The target is an SRPBCC family protein from Candidatus Aenigmatarchaeota archaeon.

Target sequence: MAVLEIVDDCLAPERHIFLTYTGPNPWGVAEKITNLIEPFFHVSASGTGNDIINWDVVGDQISFYSHWWVKKKFSAHSTMKVDLRIIGKQHKTTGEGYFRLRITADLVTQFSTFGFLLKPLWYLYSYFFYNRIRRRFIERCREMLHRFRDELKEHYDLKYTEIPAGAVVG

Starting minibinder sequence: SYRYRIRLTSNKPEEQLPGVLLAVGESPRRAAEITRRARARVREARAQVPPGERPPITIFLELTPDPIGVDARIVQ

Computed backbone of the complex, before any changes:
Amino acid sequence: MAVLEIVDDCLAPERHIFLTYTGPNPWGVAEKITNLIEPFFHVSASGTGNDIINWDVVGDQISFYSHWWVKKKFSAHSTMKVDLRIIGKQHKTTGEGYFRLRITADLVTQFSTFGFLLKPLWYLYSYFFYNRIRRRFIERCREMLHRFRDELKEHYDLKYTEIPAGAVVG
Amino acid sequence: SYRYRIRLTSNKPEEQLPGVLLAVGESPRRAAEITRRARARVREARAQVPPGERPPITIFLELTPDPIGVDARIVQ
Repeated sequence: MAVLEIVDDCLAPERHIFLTYTGPNPWGVAEKITNLIEPFFHVSASGTGNDIINWDVVGDQISFYSHWWVKKKFSAHSTMKVDLRIIGKQHKTTGEGYFRLRITADLVTQFSTFGFLLKPLWYLYSYFFYNRIRRRFIERCREMLHRFRDELKEHYDLKYTEIPAGAVVG
Repeated sequence: SYRYRIRLTSNKPEEQLPGVLLAVGESPRRAAEITRRARARVREARAQVPPGERPPITIFLELTPDPIGVDARIVQ
């Protein structure tokens, strides 16, 4: 059995998009993200999910966390996987607080046993040909993520923060 | 610059790896260096297998300009 998987970081070299907000109703971004995913990533409900929601009340503060995934096939071999995470706090009564959003994306390209076993020369040719397709998909993935980022920035007047490699938020 | 990861699983992934690396755009010199490191890791993984067994092996690569991450593990 032979399986090849290549995972490209769509947002290299930065690796992450980080967006921050301080102001009223930071949790409101969760509804906005949920409504934007399907049109901006061109997926149906089966290609996305909001699989983790944490809501922790301590005194007058609510600490929240949410995670969304997106899965879109570009071809028989390549799938885009997007991960969106928010963390933040919101005052119970006033609604004032903040959120920090982290977005990552990978393009996962897979080839099965049949491609490896039967014709080694054809195998090399197929990979060279597909490499140009794979690079085009990486660029498309990056473009979709940047459009999504820009839409959120427009709606929330967000501070865009480019965080150096190795920094961690949320 | 860019970052990507490769997982290659087969009975002899070290024999297929040079072609895969060339296909994804690595130079011949870099492909040879990565393959040499992968062969060493595959030998280490195979040394832990009982005599007479030939399980598939997965080579894990994390590729950045520098440094290079290379590992190999028996498929269980």

Every structure here is a model, and every effect on binding is computed rather than measured.

The first mutant changes the binder's Arg3 to Leu and Asn11 to Gln. Arg3, in the first strand, pairs its backbone with target Asp9 and lies against target Arg15 despite their like charges. Asn11, in a loop, grazes target Met1. With these mutations in place, predicted binding is far weaker than for the starting design, our initial baseline. No reliable pose emerges. Leucine may suit this charged patch poorly, but we cannot separate the two mutations.

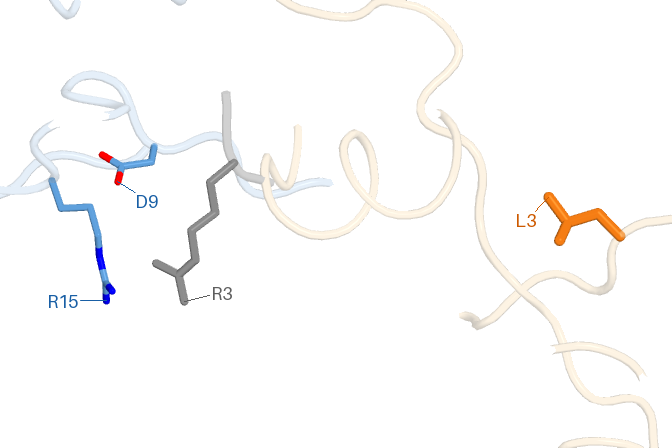
Arg3 to Leu overlaid on the baseline pose near target Asp9 and Arg15, with the old side chain gray, the new one orange and target residues blue. Here and below, any dashes link polar atoms that lie close in one sampled model; the text counts only contacts that most of the models share.

Next come Thr9 to Ile and Ala23 to Leu. Thr9 makes a backbone hydrogen bond with target Val3, while Ala23, in the first helix, rests on target Tyr127 and Phe128. The predicted result is a large setback. The model cannot place this binder with confidence. Leucine may be too bulky against the aromatic rings, although Ile9 could also be responsible.

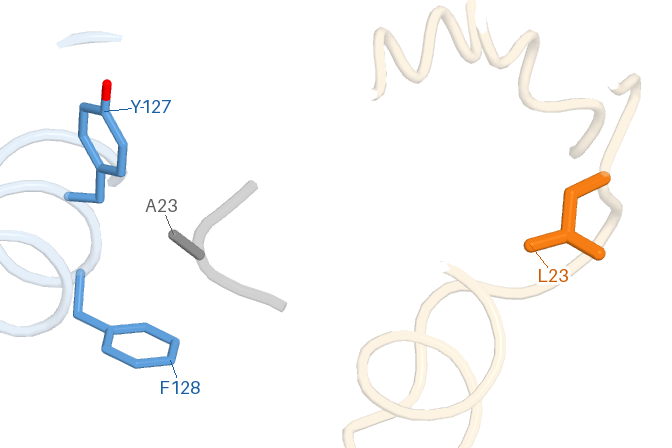
Ala23 to Leu overlaid on the baseline pose near target Tyr127 and Phe128.

Now take Tyr4 to Arg and Gln16 to Leu. Tyr4, in the first strand, lies against target Asp8, and Gln16, in the first helix, brushes target Ala2 and Tyr123. Modelled binding gets better, and both mutations enter the baseline. Arg4 forms a salt bridge with Asp8 and packs on target Ile6, though it sits near the like-charged target Arg134. Leu16 only skims Ala2, and binder Ser1 gains contact with target Pro13. Giving Asp8 a polar partner plausibly helps, but neither mutation is tested alone.

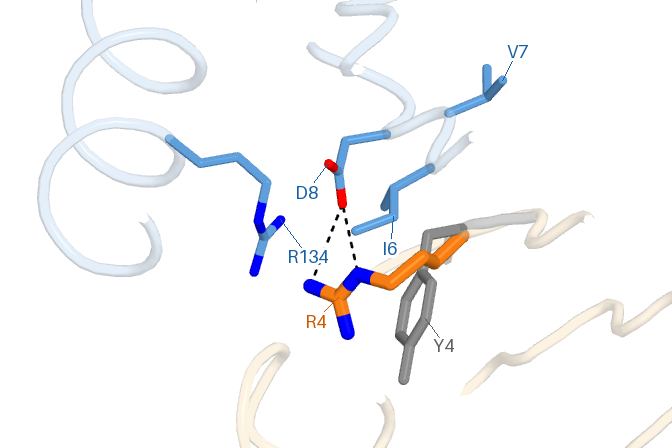
Tyr4 to Arg with target Ile6, Val7, Asp8 and Arg134.

Consider Pro56 to Asp, at a binder loop position with no steady target contact. With this mutation, binding is predicted to be much weaker than for the baseline. Asp56 grazes target Met1. Binder Tyr2, Leu16 and Leu22 gain packing, but Ser1 leaves target Pro13, and Arg3 loses its backbone bond to target Asp9 and its contact with target Arg15. In this sequence, that end of the strand pairing seems to loosen.

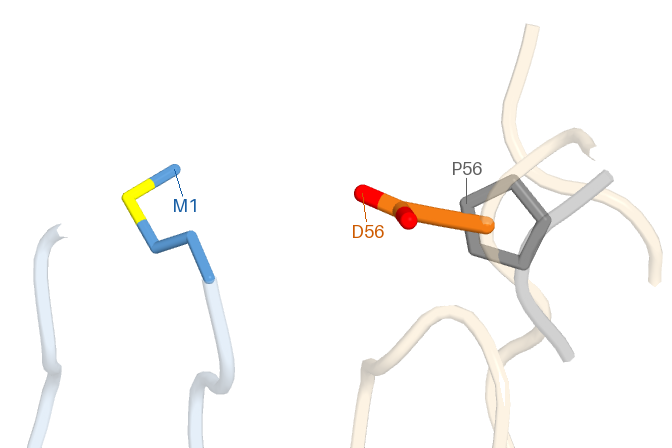
Pro56 to Asp with target Met1.

The following mutant combines Arg3 to Lys and Ile6 to His. Binder Arg3 touches target Asp9 and Arg15, and binder Ile6, midway along the strand, packs on the target's own Ile6. The prediction is a major setback, with no dependable pose. Lysine keeps the charge, so either arginine's shape matters or the more polar histidine spoils a hydrophobic contact.

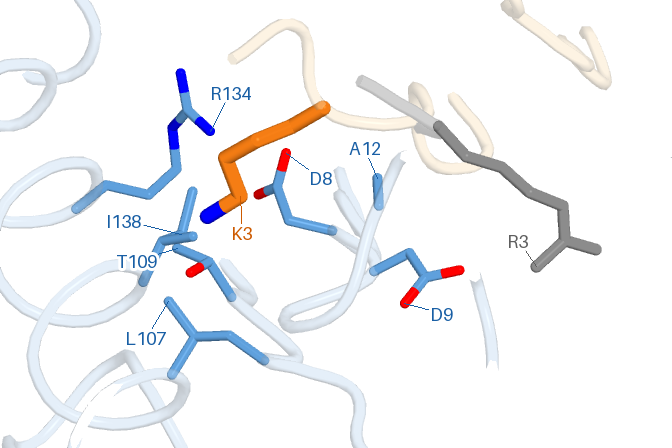
Arg3 to Lys overlaid on the baseline pose near target Asp8, Asp9, Ala12, Leu107, Thr109, Arg134 and Ile138.

Asp71 to Asn removes a charge from the binder's third strand, where it has no lasting target contact. Here, computed binding gets worse. Asn71 also stays off the target, while binder Ser1 loses target Pro13 and binder Val24 loses target Arg134. Any effect is presumably indirect.

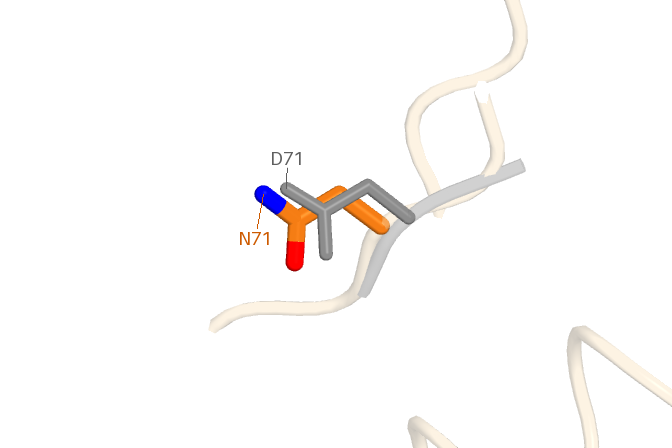
Asp71 to Asn, with no target residue close enough to draw.

We turn to Tyr2 to Glu and Leu8 to Met. Tyr2, just before the first strand, brushes target Ala12, and Leu8, within it, packs on target Leu4. With this pair in place, expected binding falls far below the baseline. No convincing complex forms in the model. Flexible methionine may fit Leu4 less snugly, or the new negative charge may be unwelcome.

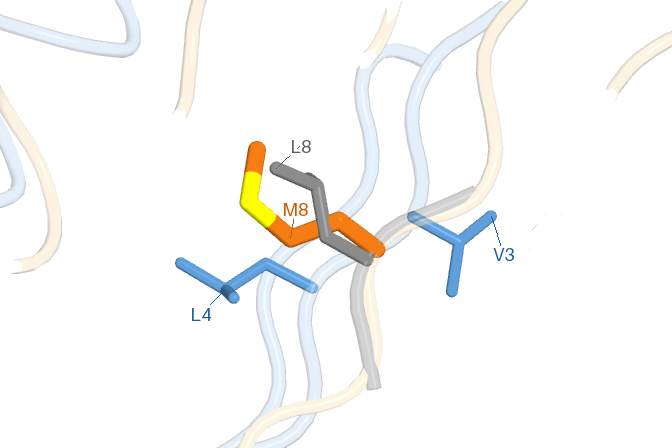
Leu8 to Met overlaid on the baseline pose near target Val3 and Leu4.

Gly19 to Lys and Val24 to Asp both alter the first helix. Gly19 lightly touches target Leu124 and Phe128. Val24 packs on target Ile6 and Arg134, and hydrogen bonds to the latter through the backbone. In summary, the pair is a large predicted setback. Lys19 packs on and hydrogen bonds to target Tyr123, while Asp24 bonds to target Tyr127 and forms a salt bridge with Arg134. However, the packing on target Ile6 at position 24 disappears, as does binder Arg4's salt bridge. New polar bonds may not repay the cost of putting charges on a largely hydrophobic surface.

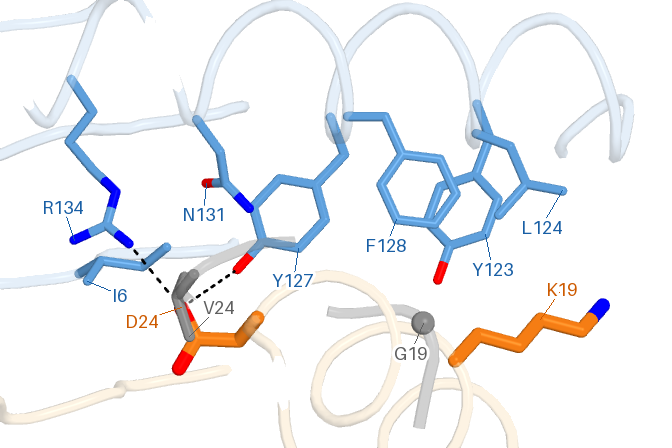
Val24 to Asp and Gly19 to Lys with target Ile6, Tyr123, Leu124, Tyr127, Phe128, Asn131 and Arg134.

Back on the first strand, we have Arg5 to Ile and Ile6 to Thr. Arg5 pairs with and packs on target Val7 and forms a salt bridge with target Asp106, while binder Ile6 meets target Ile6. Modelled binding gets much worse. Ile5 keeps only the backbone bond, and Thr6 merely skims target Leu4, Glu5 and Ile6. Binder Ser1 and Val24 also lose packing. Backbone pairing apparently needs side-chain support, though we cannot apportion the loss.

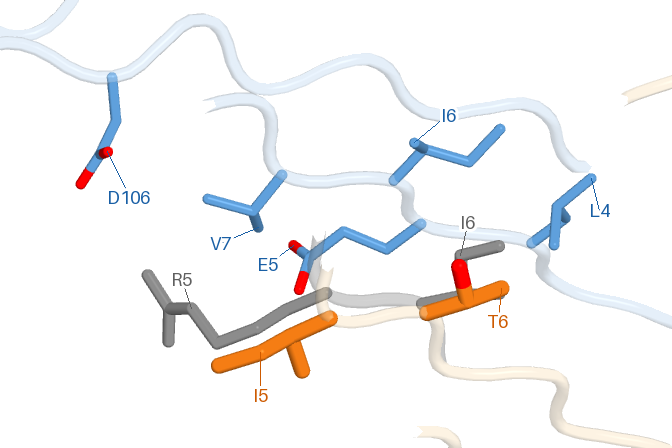
Arg5 to Ile and Ile6 to Thr with target Leu4, Glu5, Ile6, Val7 and Asp106.

Another mutant carries Arg4 to Ser and Leu22 to Thr. Arg4 contacts target Asp8 and Ile6, and Leu22, in the first helix, leans on target Phe128. With both in place, predicted binding is about the same, and the baseline is kept. Ser4 hydrogen bonds to Asp8, Thr22 packs on target Tyr127, and binder Ser1 leaves target Pro13. A neutral hydrogen bond may substitute for the salt bridge, especially as it avoids repulsion from target Arg134.

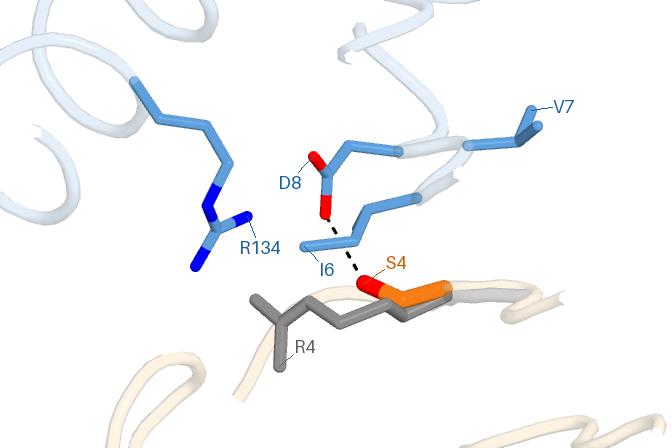
Arg4 to Ser with target Ile6, Val7, Asp8 and Arg134.

Now consider Asn11 to Met and Gly19 to Asn. Binder Asn11 grazes target Met1, and Gly19 sits just beside target Leu124 and Phe128. The computed outcome is a severe setback. Neither new residue holds a target contact, binder Ser1 leaves target Pro13, and binder Arg3 and Val24 lose their backbone bonds to target Asp9 and Arg134. As with lysine, a side chain at position 19 may displace the helix, although Met11 is not cleared.

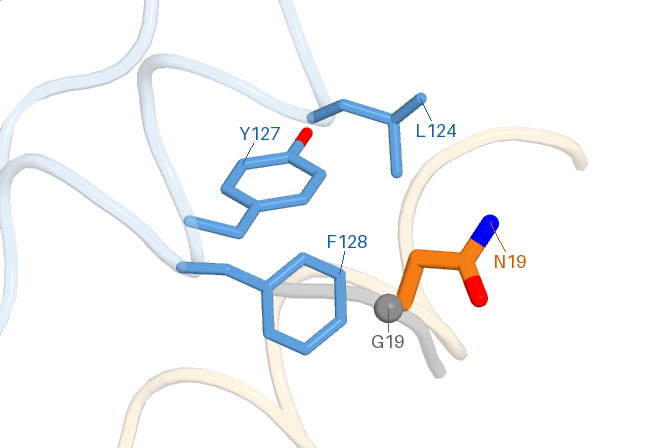
Gly19 to Asn with target Leu124, Tyr127 and Phe128.

Ala23 to Tyr comes on its own. In the baseline, this alanine packs on target Tyr127 and Phe128 and makes a backbone hydrogen bond to target Asn131. Predicted binding gets far worse, and no trustworthy pose is found. Together with the earlier leucine mutant, this suggests room for only a small side chain.

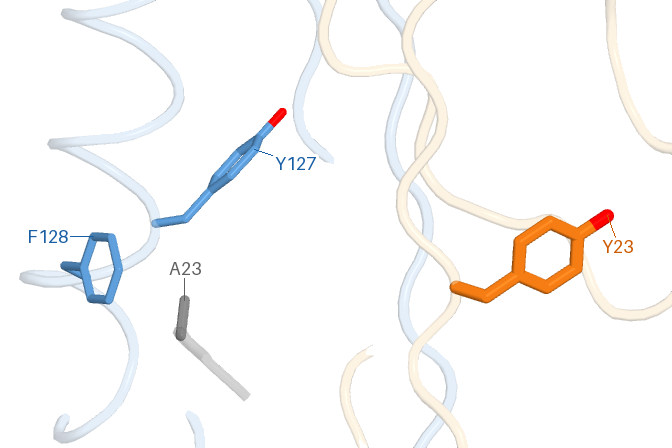
Ala23 to Tyr overlaid on the baseline pose near target Tyr127 and Phe128.

Val24 to Leu lengthens the binder side chain that lies against target Ile6 and Arg134. With leucine in place, modelled binding is much weaker than for the baseline. Leu24 still reaches Ile6 but loses Arg134, and binder Ser1 loses target Pro13. Since both leucine and aspartate accompany losses, this site probably favors valine's compact shape as well as its hydrophobicity.

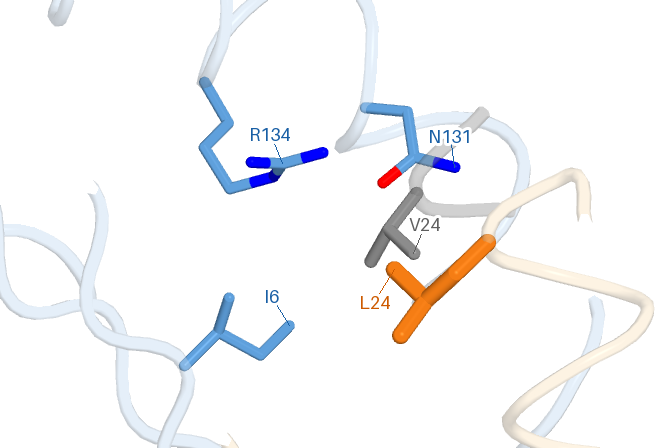
Val24 to Leu with target Ile6, Asn131 and Arg134.

Next we pair Arg4 to Tyr with Val20 to Met. Arg4 engages target Asp8 and Ile6, while Val20, in the first helix, packs on target Leu4 and Tyr127. This is a large predicted setback, leaving no credible pose. The starting design docks with Tyr4, so suspicion falls more on crowding by Met20, though it is not isolated.

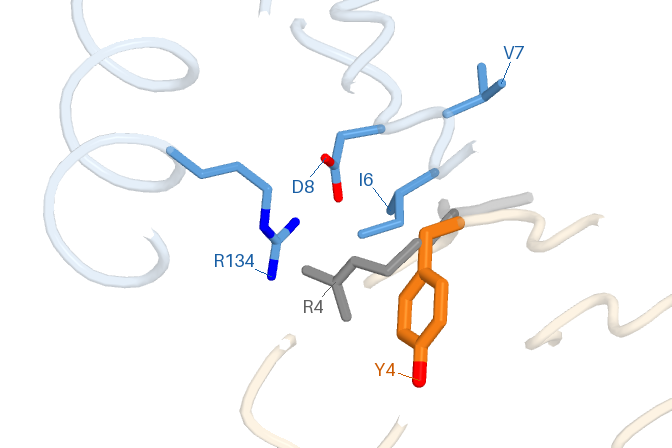
Arg4 to Tyr overlaid on the baseline pose near target Ile6, Val7, Asp8 and Arg134.

Arg29 to Glu reverses a charge in the binder's second helix, at a position without steady target contact. Computed binding gets better, and Glu29 joins the baseline. It makes no steady contact either, and binder Val24 actually loses its contacts with target Arg134. The contacts do not explain the gain, and they warn us against blaming earlier setbacks on losing Arg134 alone.

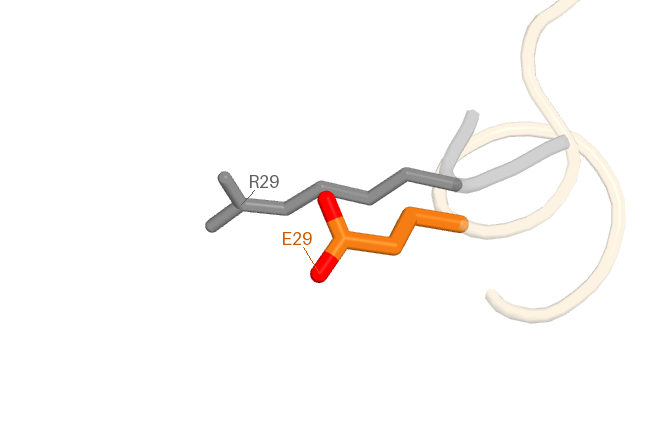
Arg29 to Glu, with no target residue close enough to draw.

Pro56 to Asp returns, now with Pro67 to Thr in the third strand. Neither binder proline has a persistent target contact. With both mutations in place, predicted binding is stronger than for the baseline, and both are kept. The new residues stay off the target, and binder Arg7 loses a salt bridge with target Glu5, so the contacts offer no explanation. Threonine may suit a strand better than proline does. Asp56 alone was a setback before Glu29 and Thr67 were present, so its effect may depend on context.

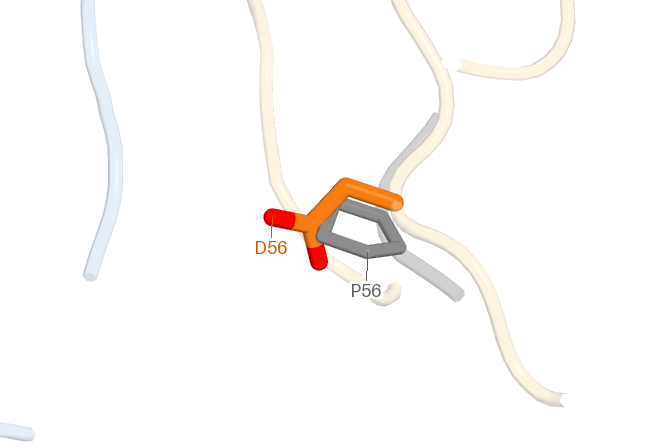
Pro56 to Asp, with no target residue close enough to draw.

Ala45 to Leu enlarges a residue in the binder's second helix that has no steady target contact. The prediction is a neutral change, and the baseline keeps alanine. Leu45 also remains clear of the target, which probably explains the tolerance.

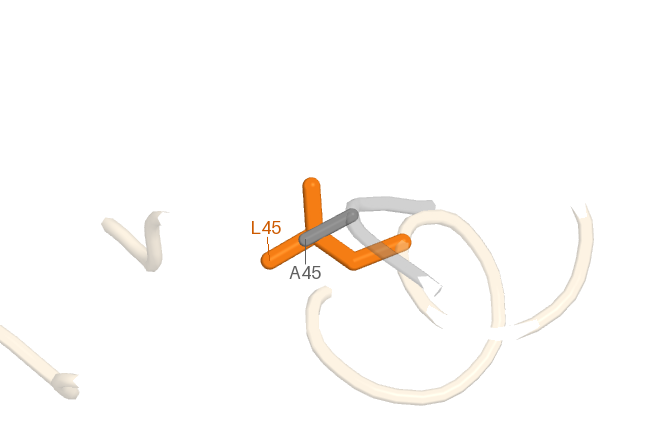
Ala45 to Leu, with no target residue close enough to draw.

The best design therefore carries Tyr4 to Arg, Gln16 to Leu, Arg29 to Glu, Pro56 to Asp and Pro67 to Thr. It is predicted to bind far better than the starting design, with a confidently modelled interface.

Final sequence: SYRRRIRLTSNKPEELLPGVLLAVGESPERAAEITRRARARVREARAQVPPGERPDITIFLELTPDTIGVDARIVQ

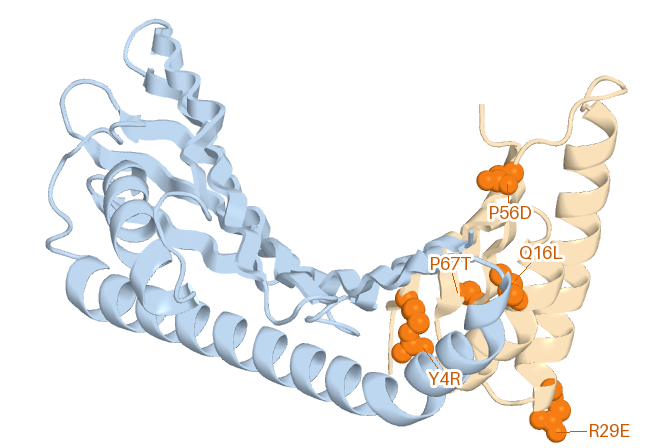
The final complex, with the target pale blue, the binder pale orange and side chains that differ from the start as orange spheres.

The predictions favor a binder strand that pairs through positions 3, 5, 7 and 9 with target Asp9, Val7, Glu5 and Val3. Along it, they favor keeping Arg3, a polar partner for target Asp8 at position 4, Arg5 reaching target Asp106, and hydrophobic Ile6 and Leu8 against target Ile6 and Leu4.

On the binder's first helix, they favor small residues: Gly19, Val20 against target Leu4, Ala23 against target Ser126 and Tyr127, and Val24 against target Ile6, with backbone bonds to target Arg134 and Arg135. They argue against bulk or charge on this face and polar residues at binder position 6, though much of that evidence comes from paired mutations. Positions away from the interface can also improve predicted binding, but each needs testing in the sequence that will carry it.